A minibinder against a gammaproteobacterial acyl dehydratase

The starting design was a 69-residue minibinder that met its target, an acyl dehydratase from Gammaproteobacteria, with a helix, a loop and a strand. All structures and outcomes here were predicted by computer, and none was measured.

Target sequence: MSLQVNMFDPKFVGHSFPTKTVKVEEGKLRFFSKTIGETNPIYFDKDAARKAGYRSLLVPPTYPFSLTLESESLEEKYVPVGMDLGKLLHGAQKFEYFKEICAEDTVTIDAKIIDIFQKKGGALDFLIEEQTLRNSDGDLLATLTQTFIMRH

Starting binder sequence: RLPISLLLLFDLHEYLRDRGSSQGWRGLFGPDSVEVRREEFAPDDPRYPSGVELEVDRARRTATVRVYN

The two are predicted to dock like this:
Amino acid sequence: MSLQVNMFDPKFVGHSFPTKTVKVEEGKLRFFSKTIGETNPIYFDKDAARKAGYRSLLVPPTYPFSLTLESESLEEKYVPVGMDLGKLLHGAQKFEYFKEICAEDTVTIDAKIIDIFQKKGGALDFLIEEQTLRNSDGDLLATLTQTFIMRH
Amino acid sequence: RLPISLLLLFDLHEYLRDRGSSQGWRGLFGPDSVEVRREEFAPDDPRYPSGVELEVDRARRTATVRVYN
């Protein structure tokens, strides 16, 4: 066969992507919180958030995924490891939470491919990625684990 | 084609907003509580996943959404 369907390349298990630093910008955060239908003042009113014991507007539980996409070309990141965006299914998403994230926090994100495997004789091709979010003091904020599946 | 990521995360957002996130991240944490929910899609097309499964483990502070068949 002279042409081959892209497959996740197992040599990339353990591969770490370049470290990325992002700031939790208040405007983007407010827009996200409104879009997902949040109404609690801790997501919109700094005084309410501070009275509740937070440094500033609280990040909703799923916003860390949006942070990991900032300043990132999915094509440039994943095509080199064998991803075909046209076949991609986001099969699972896991969050583990350690510390609250608030507006104006600076977040450092490290991403690593932790597993690549196939099922159904190669018809399903899996990549597991773990992303680790830390604040500027090095404290662990959250881990995000993505399961990407290609159907061949 | 609509990105599956948006569908998965939208279901999780709604779940957490409606049941736990009204008190912020403090509402996501707590003792001995694992909650699992499945939402079914169209039952007759084997090429589509049967639905999504949401799992929130408050003791471990984890939230997961995944497709299932």

The binder's first helix laid Leu8, Leu9, Leu12 and Leu16 across a surface formed by target His90, Phe65, Phe95, Thr62 and Pro61. The following loop set Trp25 among target Leu58, Pro61, Tyr97, Lys99 and Glu100. In the binder's third strand, Arg61, Ala63, Val65 and Val67 made backbone hydrogen bonds to target Tyr97, Phe95, Gln93 and Gly91, as neighbours do in a β-sheet. Each variant was built on the best design so far, called the template, and compared with it.

Variant 1 combined L6Q and W25L and came out ahead in the prediction, becoming the template. Binder position 6 made no lasting contact either way. Leu25 gave up much of the tryptophan's reach but stayed against target Tyr97 and Glu100, and its backbone gained a hydrogen bond to Glu100. A smaller side chain may have let the loop settle better, although neither edit was tested alone.

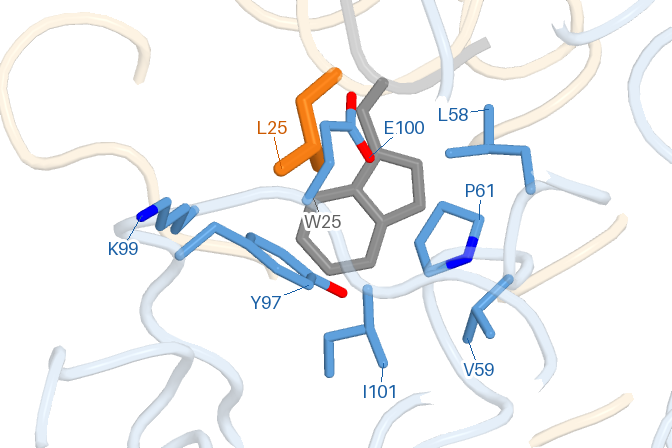
W25L near target Pro61, Tyr97 and Glu100, with the old side chain gray, the new one orange and target residues blue. Throughout, dashed lines are the polar contacts of just the one model drawn; the text goes by what most predictions agree on, which may be fewer bonds.

Variant 2 carried S5H and R66Y, and predicted binding was weaker. Binder Ser5 had hydrogen-bonded to target His90, whereas histidine kept only the contact with target Phe65. On the strand, Tyr66 merely grazed target Ala92, where arginine had rested. Either loss could explain the result.

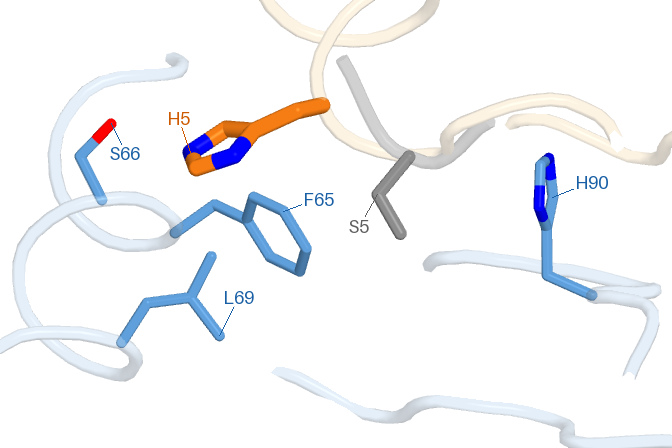
S5H beside target Phe65, Leu69 and His90.

Variant 3, with D11L, H13D and V67A, was predicted to improve binding and became the template. Binder position 11 stayed out of the interface. Asp13 lost the histidine's contacts with target Glu38 and Pro61, yet still touched Ile36 and hydrogen-bonded to Thr62. Ala67 kept its backbone pairing with target Gly91. Both sites thus retained a hydrogen bond with less bulk, which may have eased the fit.

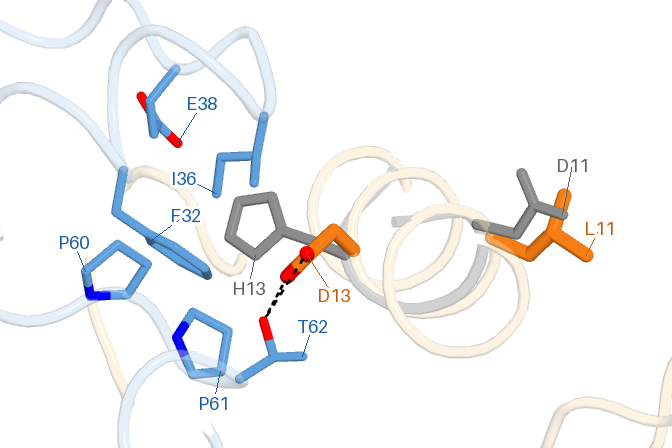
H13D and D11L, with target Ile36, Glu38, Pro61 and Thr62.

Variant 4 made the single edit L12F and fell far behind in the prediction. Leucine had touched both target Thr62 and Phe95. Phenylalanine kept only Phe95, and binder Leu8 lost target His90. Both side chains are hydrophobic, so shape was the likely problem, with the rigid ring unsettling the helix.

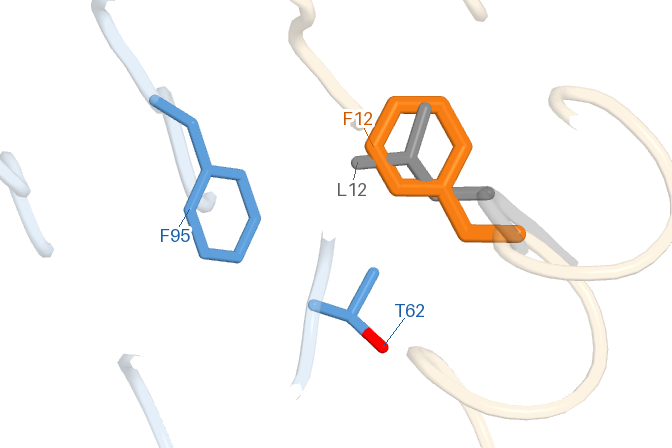
L12F beside target Thr62 and Phe95.

Variant 5 introduced D13S, which was predicted to be advantageous and was carried forward. Serine preserved the contact with target Ile36 and the hydrogen bond to target Thr62. No new contact accounted for the gain. Plausibly, a neutral hydroxyl cost less to bury beside isoleucine than a carboxylate, which holds water tightly.

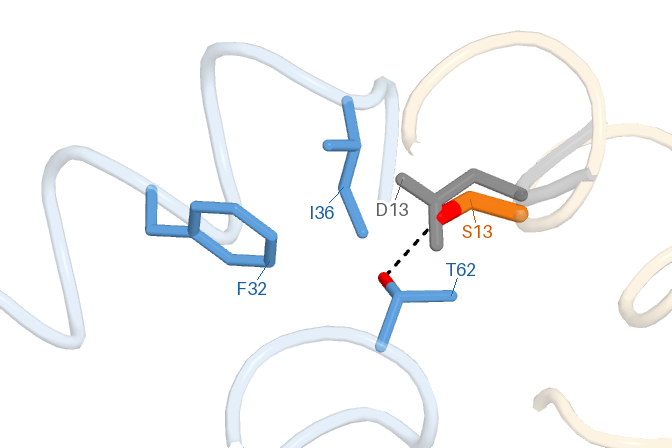
D13S among target Phe32, Ile36 and Thr62.

Variant 6 brought together I4Y, R47Y and R60V and was inferior by the score. Tyr4 lay more fully against target Leu89 and His90, Tyr47 had no persistent partner, and position 60 still only brushed target Glu96. Meanwhile binder Ser5 lost target Phe65, and binder Val65 lost its packing against target Gln93. Gains near the N terminus may have come at the expense of established contacts.

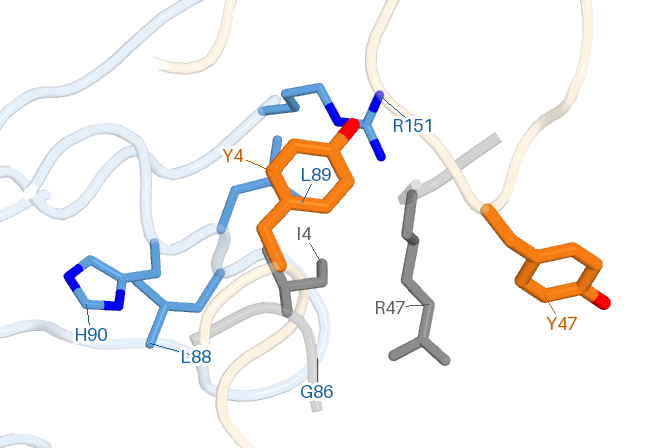
I4Y and R47Y, with target Leu89, His90 and Arg151.

Variant 7, S22A, was predicted to be tolerated, scoring about level with the template, which was retained. Binder Ser22 had bonded to target Asn40 and Tyr43 through its backbone, and alanine kept the Asn40 bond. Binder Arg17 also gained a salt bridge to target Glu38. The serine hydroxyl appeared dispensable.

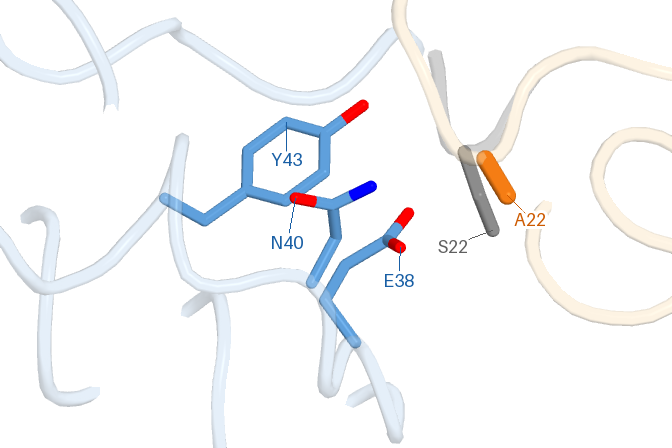
S22A near target Glu38, Asn40 and Tyr43.

Variant 8 paired S22L with Q23E and was predicted to impair binding. Leu22 lost the backbone bonds to target Asn40 and Tyr43 for only glancing contacts, while Glu23 maintained the backbone bond to target Tyr54. Since alanine had been tolerated, leucine's bulk may have disturbed the loop, though the new charge could also have mattered.

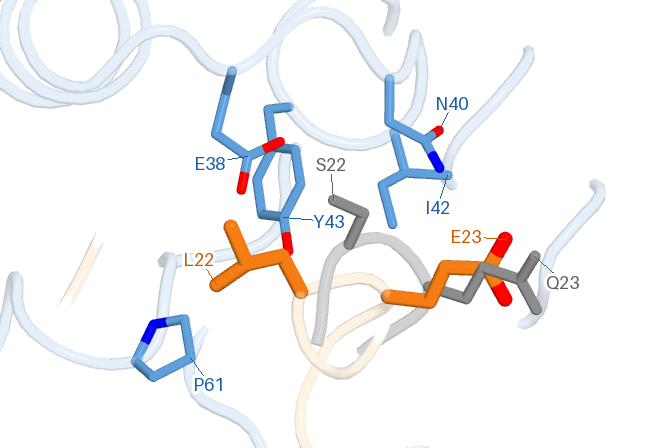
S22L and Q23E, with target Glu38, Asn40, Ile42 and Tyr43.

Variant 9 contained V65W and N69Y, and predicted binding was essentially unchanged, so the template stayed. Trp65 preserved the strand pairing and spread onto target His90 and Ala92. Tyr69 reached target Leu89 and the backbone of His90. Binder Leu8, however, lost its contact with that histidine. The added aromatic surface brought no net benefit.

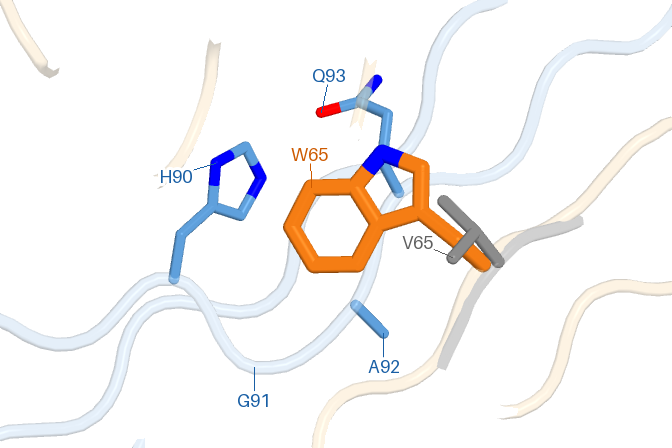
V65W alongside target His90, Ala92 and Gln93.

Variant 10, the reversion A67V, came out behind in the prediction. Either residue paired with the backbone of target Gly91. Valine also pressed against that glycine, but binder Val65 lost its packing against target Gln93. The branched side chain may have kept the strands from lying snugly, which suggests that V67A had contributed in variant 3.

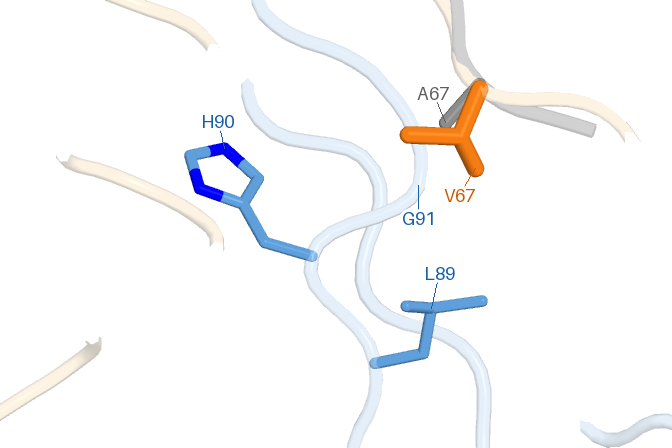
A67V next to target Leu89, His90 and Gly91.

In variant 11, R17W weakened predicted binding. Arginine had hydrogen-bonded to the backbone of target Ile36 and lain along Gly37 and Glu38, whereas tryptophan only skimmed Glu38. A backbone carbonyl near an acidic residue probably suits a flexible, positively charged donor better than a stiff ring.

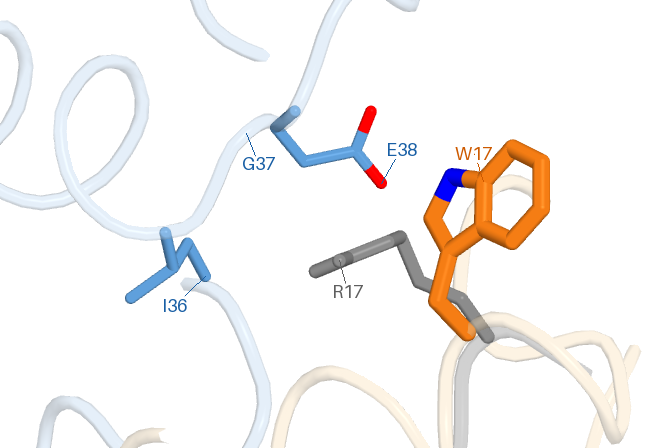
R17W by target Ile36, Gly37 and Glu38.

Variant 12 joined S5A and F10L and was predicted to be damaging. Leu10 touched target Ile36 as phenylalanine had. Ala5 remained against target Phe65 and His90 but could not hydrogen-bond to the histidine. That bond had also vanished in variant 2, pointing to a role for the hydroxyl, although a second edit accompanied the loss each time.

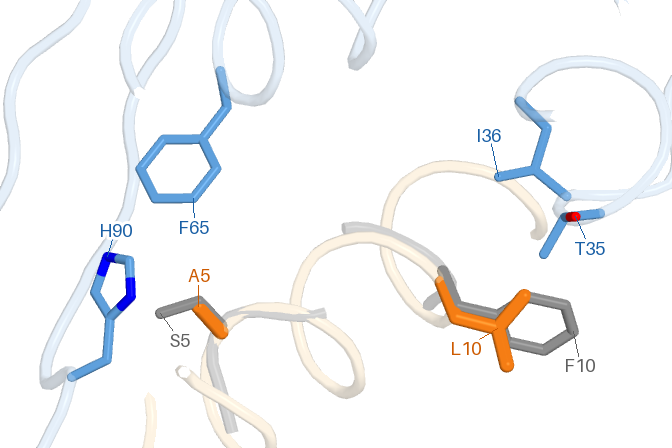
S5A and F10L, with target Ile36, Phe65 and His90.

With R61L, variant 13 had far weaker predicted binding. Leucine retained the backbone pairing with target Tyr97 but lacked the arginine side chain's bond to that residue's backbone. The binder shifted, and its loop lost hydrogen bonds to target Asn40, Tyr43 and Tyr54. Arg61 may therefore have fixed the end of the strand in a way that also positioned the loop.

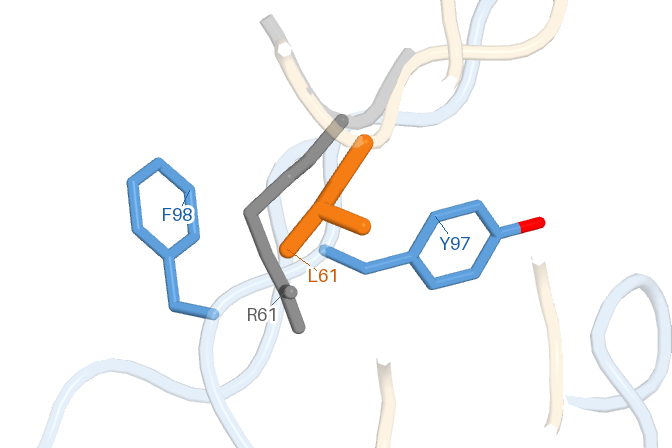
R61L beside target Tyr97 and Phe98.

Variant 14 combined L16M, R17Y and T64Q and trailed the template in the prediction. Met16 kept target Pro61 and added Tyr97, and Gln64 still met target Lys94. Tyr17 touched target Glu38 but lost the bond to the Ile36 backbone. The resemblance to R17W made this a plausible cause, though the edits were not separated.

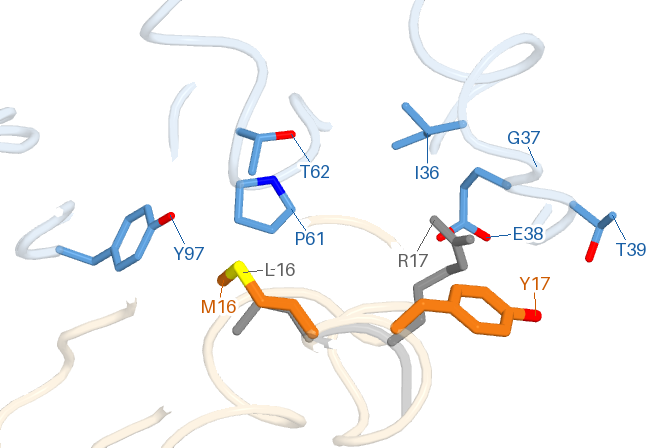
R17Y and L16M, with target Ile36, Glu38, Pro61 and Tyr97.

Variant 15, carrying F10Y, L16N and Q23D, was far inferior by the score. Tyr10 no longer held target Ile36, while Asp23 kept the backbone bond to target Tyr54. Asn16 stayed by target Pro61 and bonded to Glu38 and Tyr43, but binder Ser21 and Ser22 lost backbone bonds. The new polar contacts may not have repaid the loss of hydrophobic burial and loop anchoring.

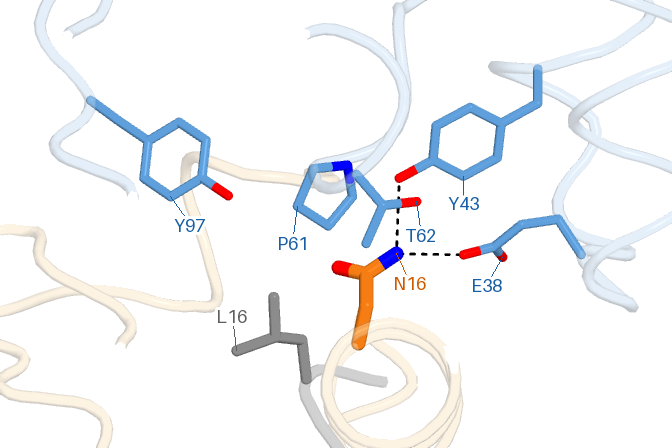
L16N among target Glu38, Tyr43 and Pro61.

Variant 16 introduced R47D and was predicted to impair binding. Arginine had made only a faint contact with target Leu89, whereas aspartate formed a salt bridge with target Arg151. The contacts did not explain the outcome, and an attractive charge pair was no guarantee of improvement.

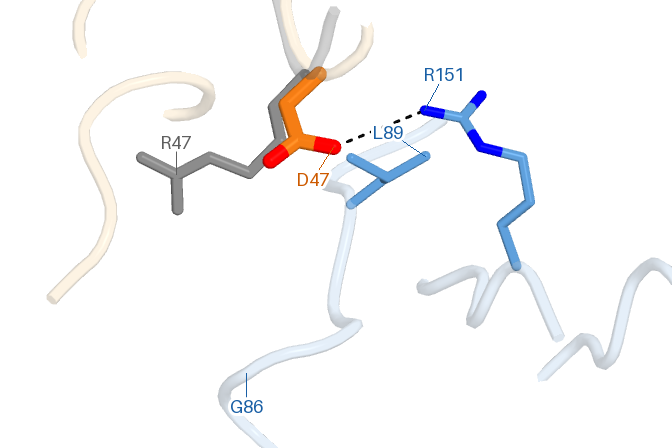
R47D near target Leu89 and Arg151.

Variant 17 bundled S13A, L25Y and A67V and came out far behind in the prediction. Ala13 could not hydrogen-bond to target Thr62. Tyr25 reached target Val59 and Pro61, much as the original tryptophan had, and lost the backbone bond to target Glu100. Val67 had already been unfavorable alone, so several penalties may have accumulated.

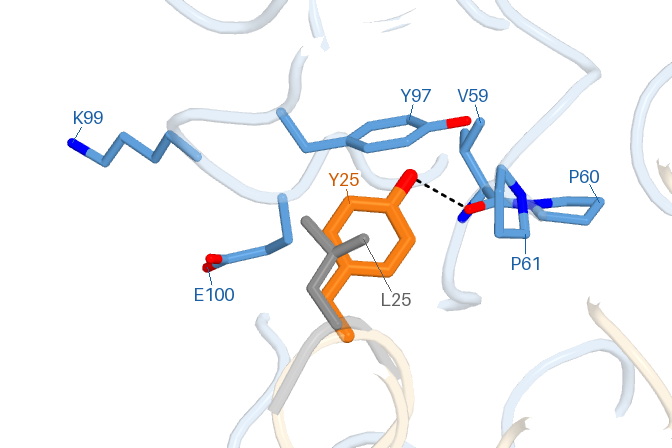
L25Y among target Val59, Pro61, Tyr97 and Glu100.

In variant 18, L9G was predicted to be severely damaging. Leucine had nestled among target Phe32, Thr62, Phe65 and Phe95, and glycine scarcely reached Thr62. The edit probably left this aromatic pocket empty, and glycine's flexibility may also have destabilized the helix.

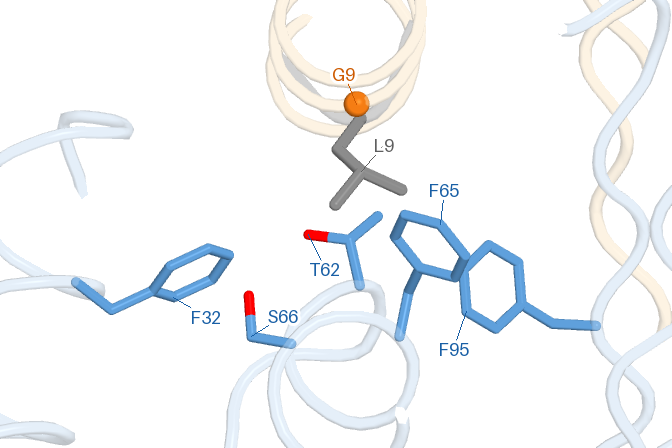
L9G facing target Phe32, Thr62, Phe65 and Phe95.

The best design overall was variant 5, which carried L6Q, D11L, H13S, W25L and V67A relative to the start. Its predicted binding was far stronger than the starting design's, and its interface was modelled with confidence.

Final binder sequence: RLPISQLLLFLLSEYLRDRGSSQGLRGLFGPDSVEVRREEFAPDDPRYPSGVELEVDRARRTATVRAYN

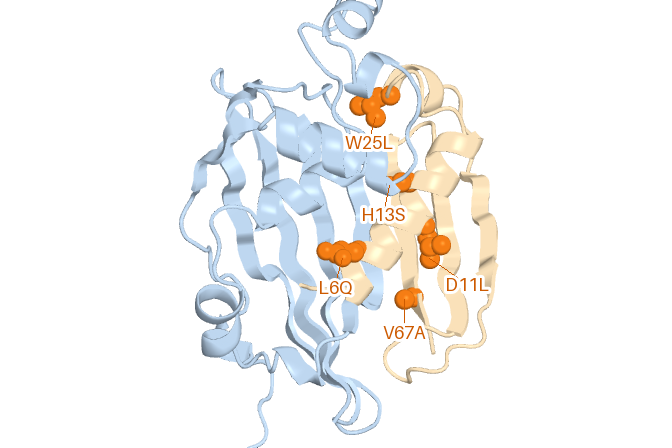
The whole final complex, with the target pale blue, the binder pale orange and side chains that differ from the start as orange spheres.

Against this target, the predictions favored a closely fitted binder helix, with leucine at 9 for the aromatic pocket, leucine at 12 against target Thr62 and Phe95, and probably hydrophobic residues at 10 and 16. Small hydroxyl side chains suited binder positions 5 and 13, bonding to target His90 and Thr62, and arginine at 17 suited the backbone of target Ile36. The loop did best with its backbone bonds available, apparently helped by a small residue at 22 and leucine at 25. The strand paired along target Gly91 to Tyr97, preferably with Arg61 at one end and Ala67 at the other.

The predictions argued against emptying the pocket at binder position 9, placing aromatic rings at 12 or 17, adding bulk at 67 and removing the side-chain hydrogen bonds at 5, 13, 17 or 61. Extra contacts at the rim, whether aromatic or charged, brought no predicted advantage in the variants tried.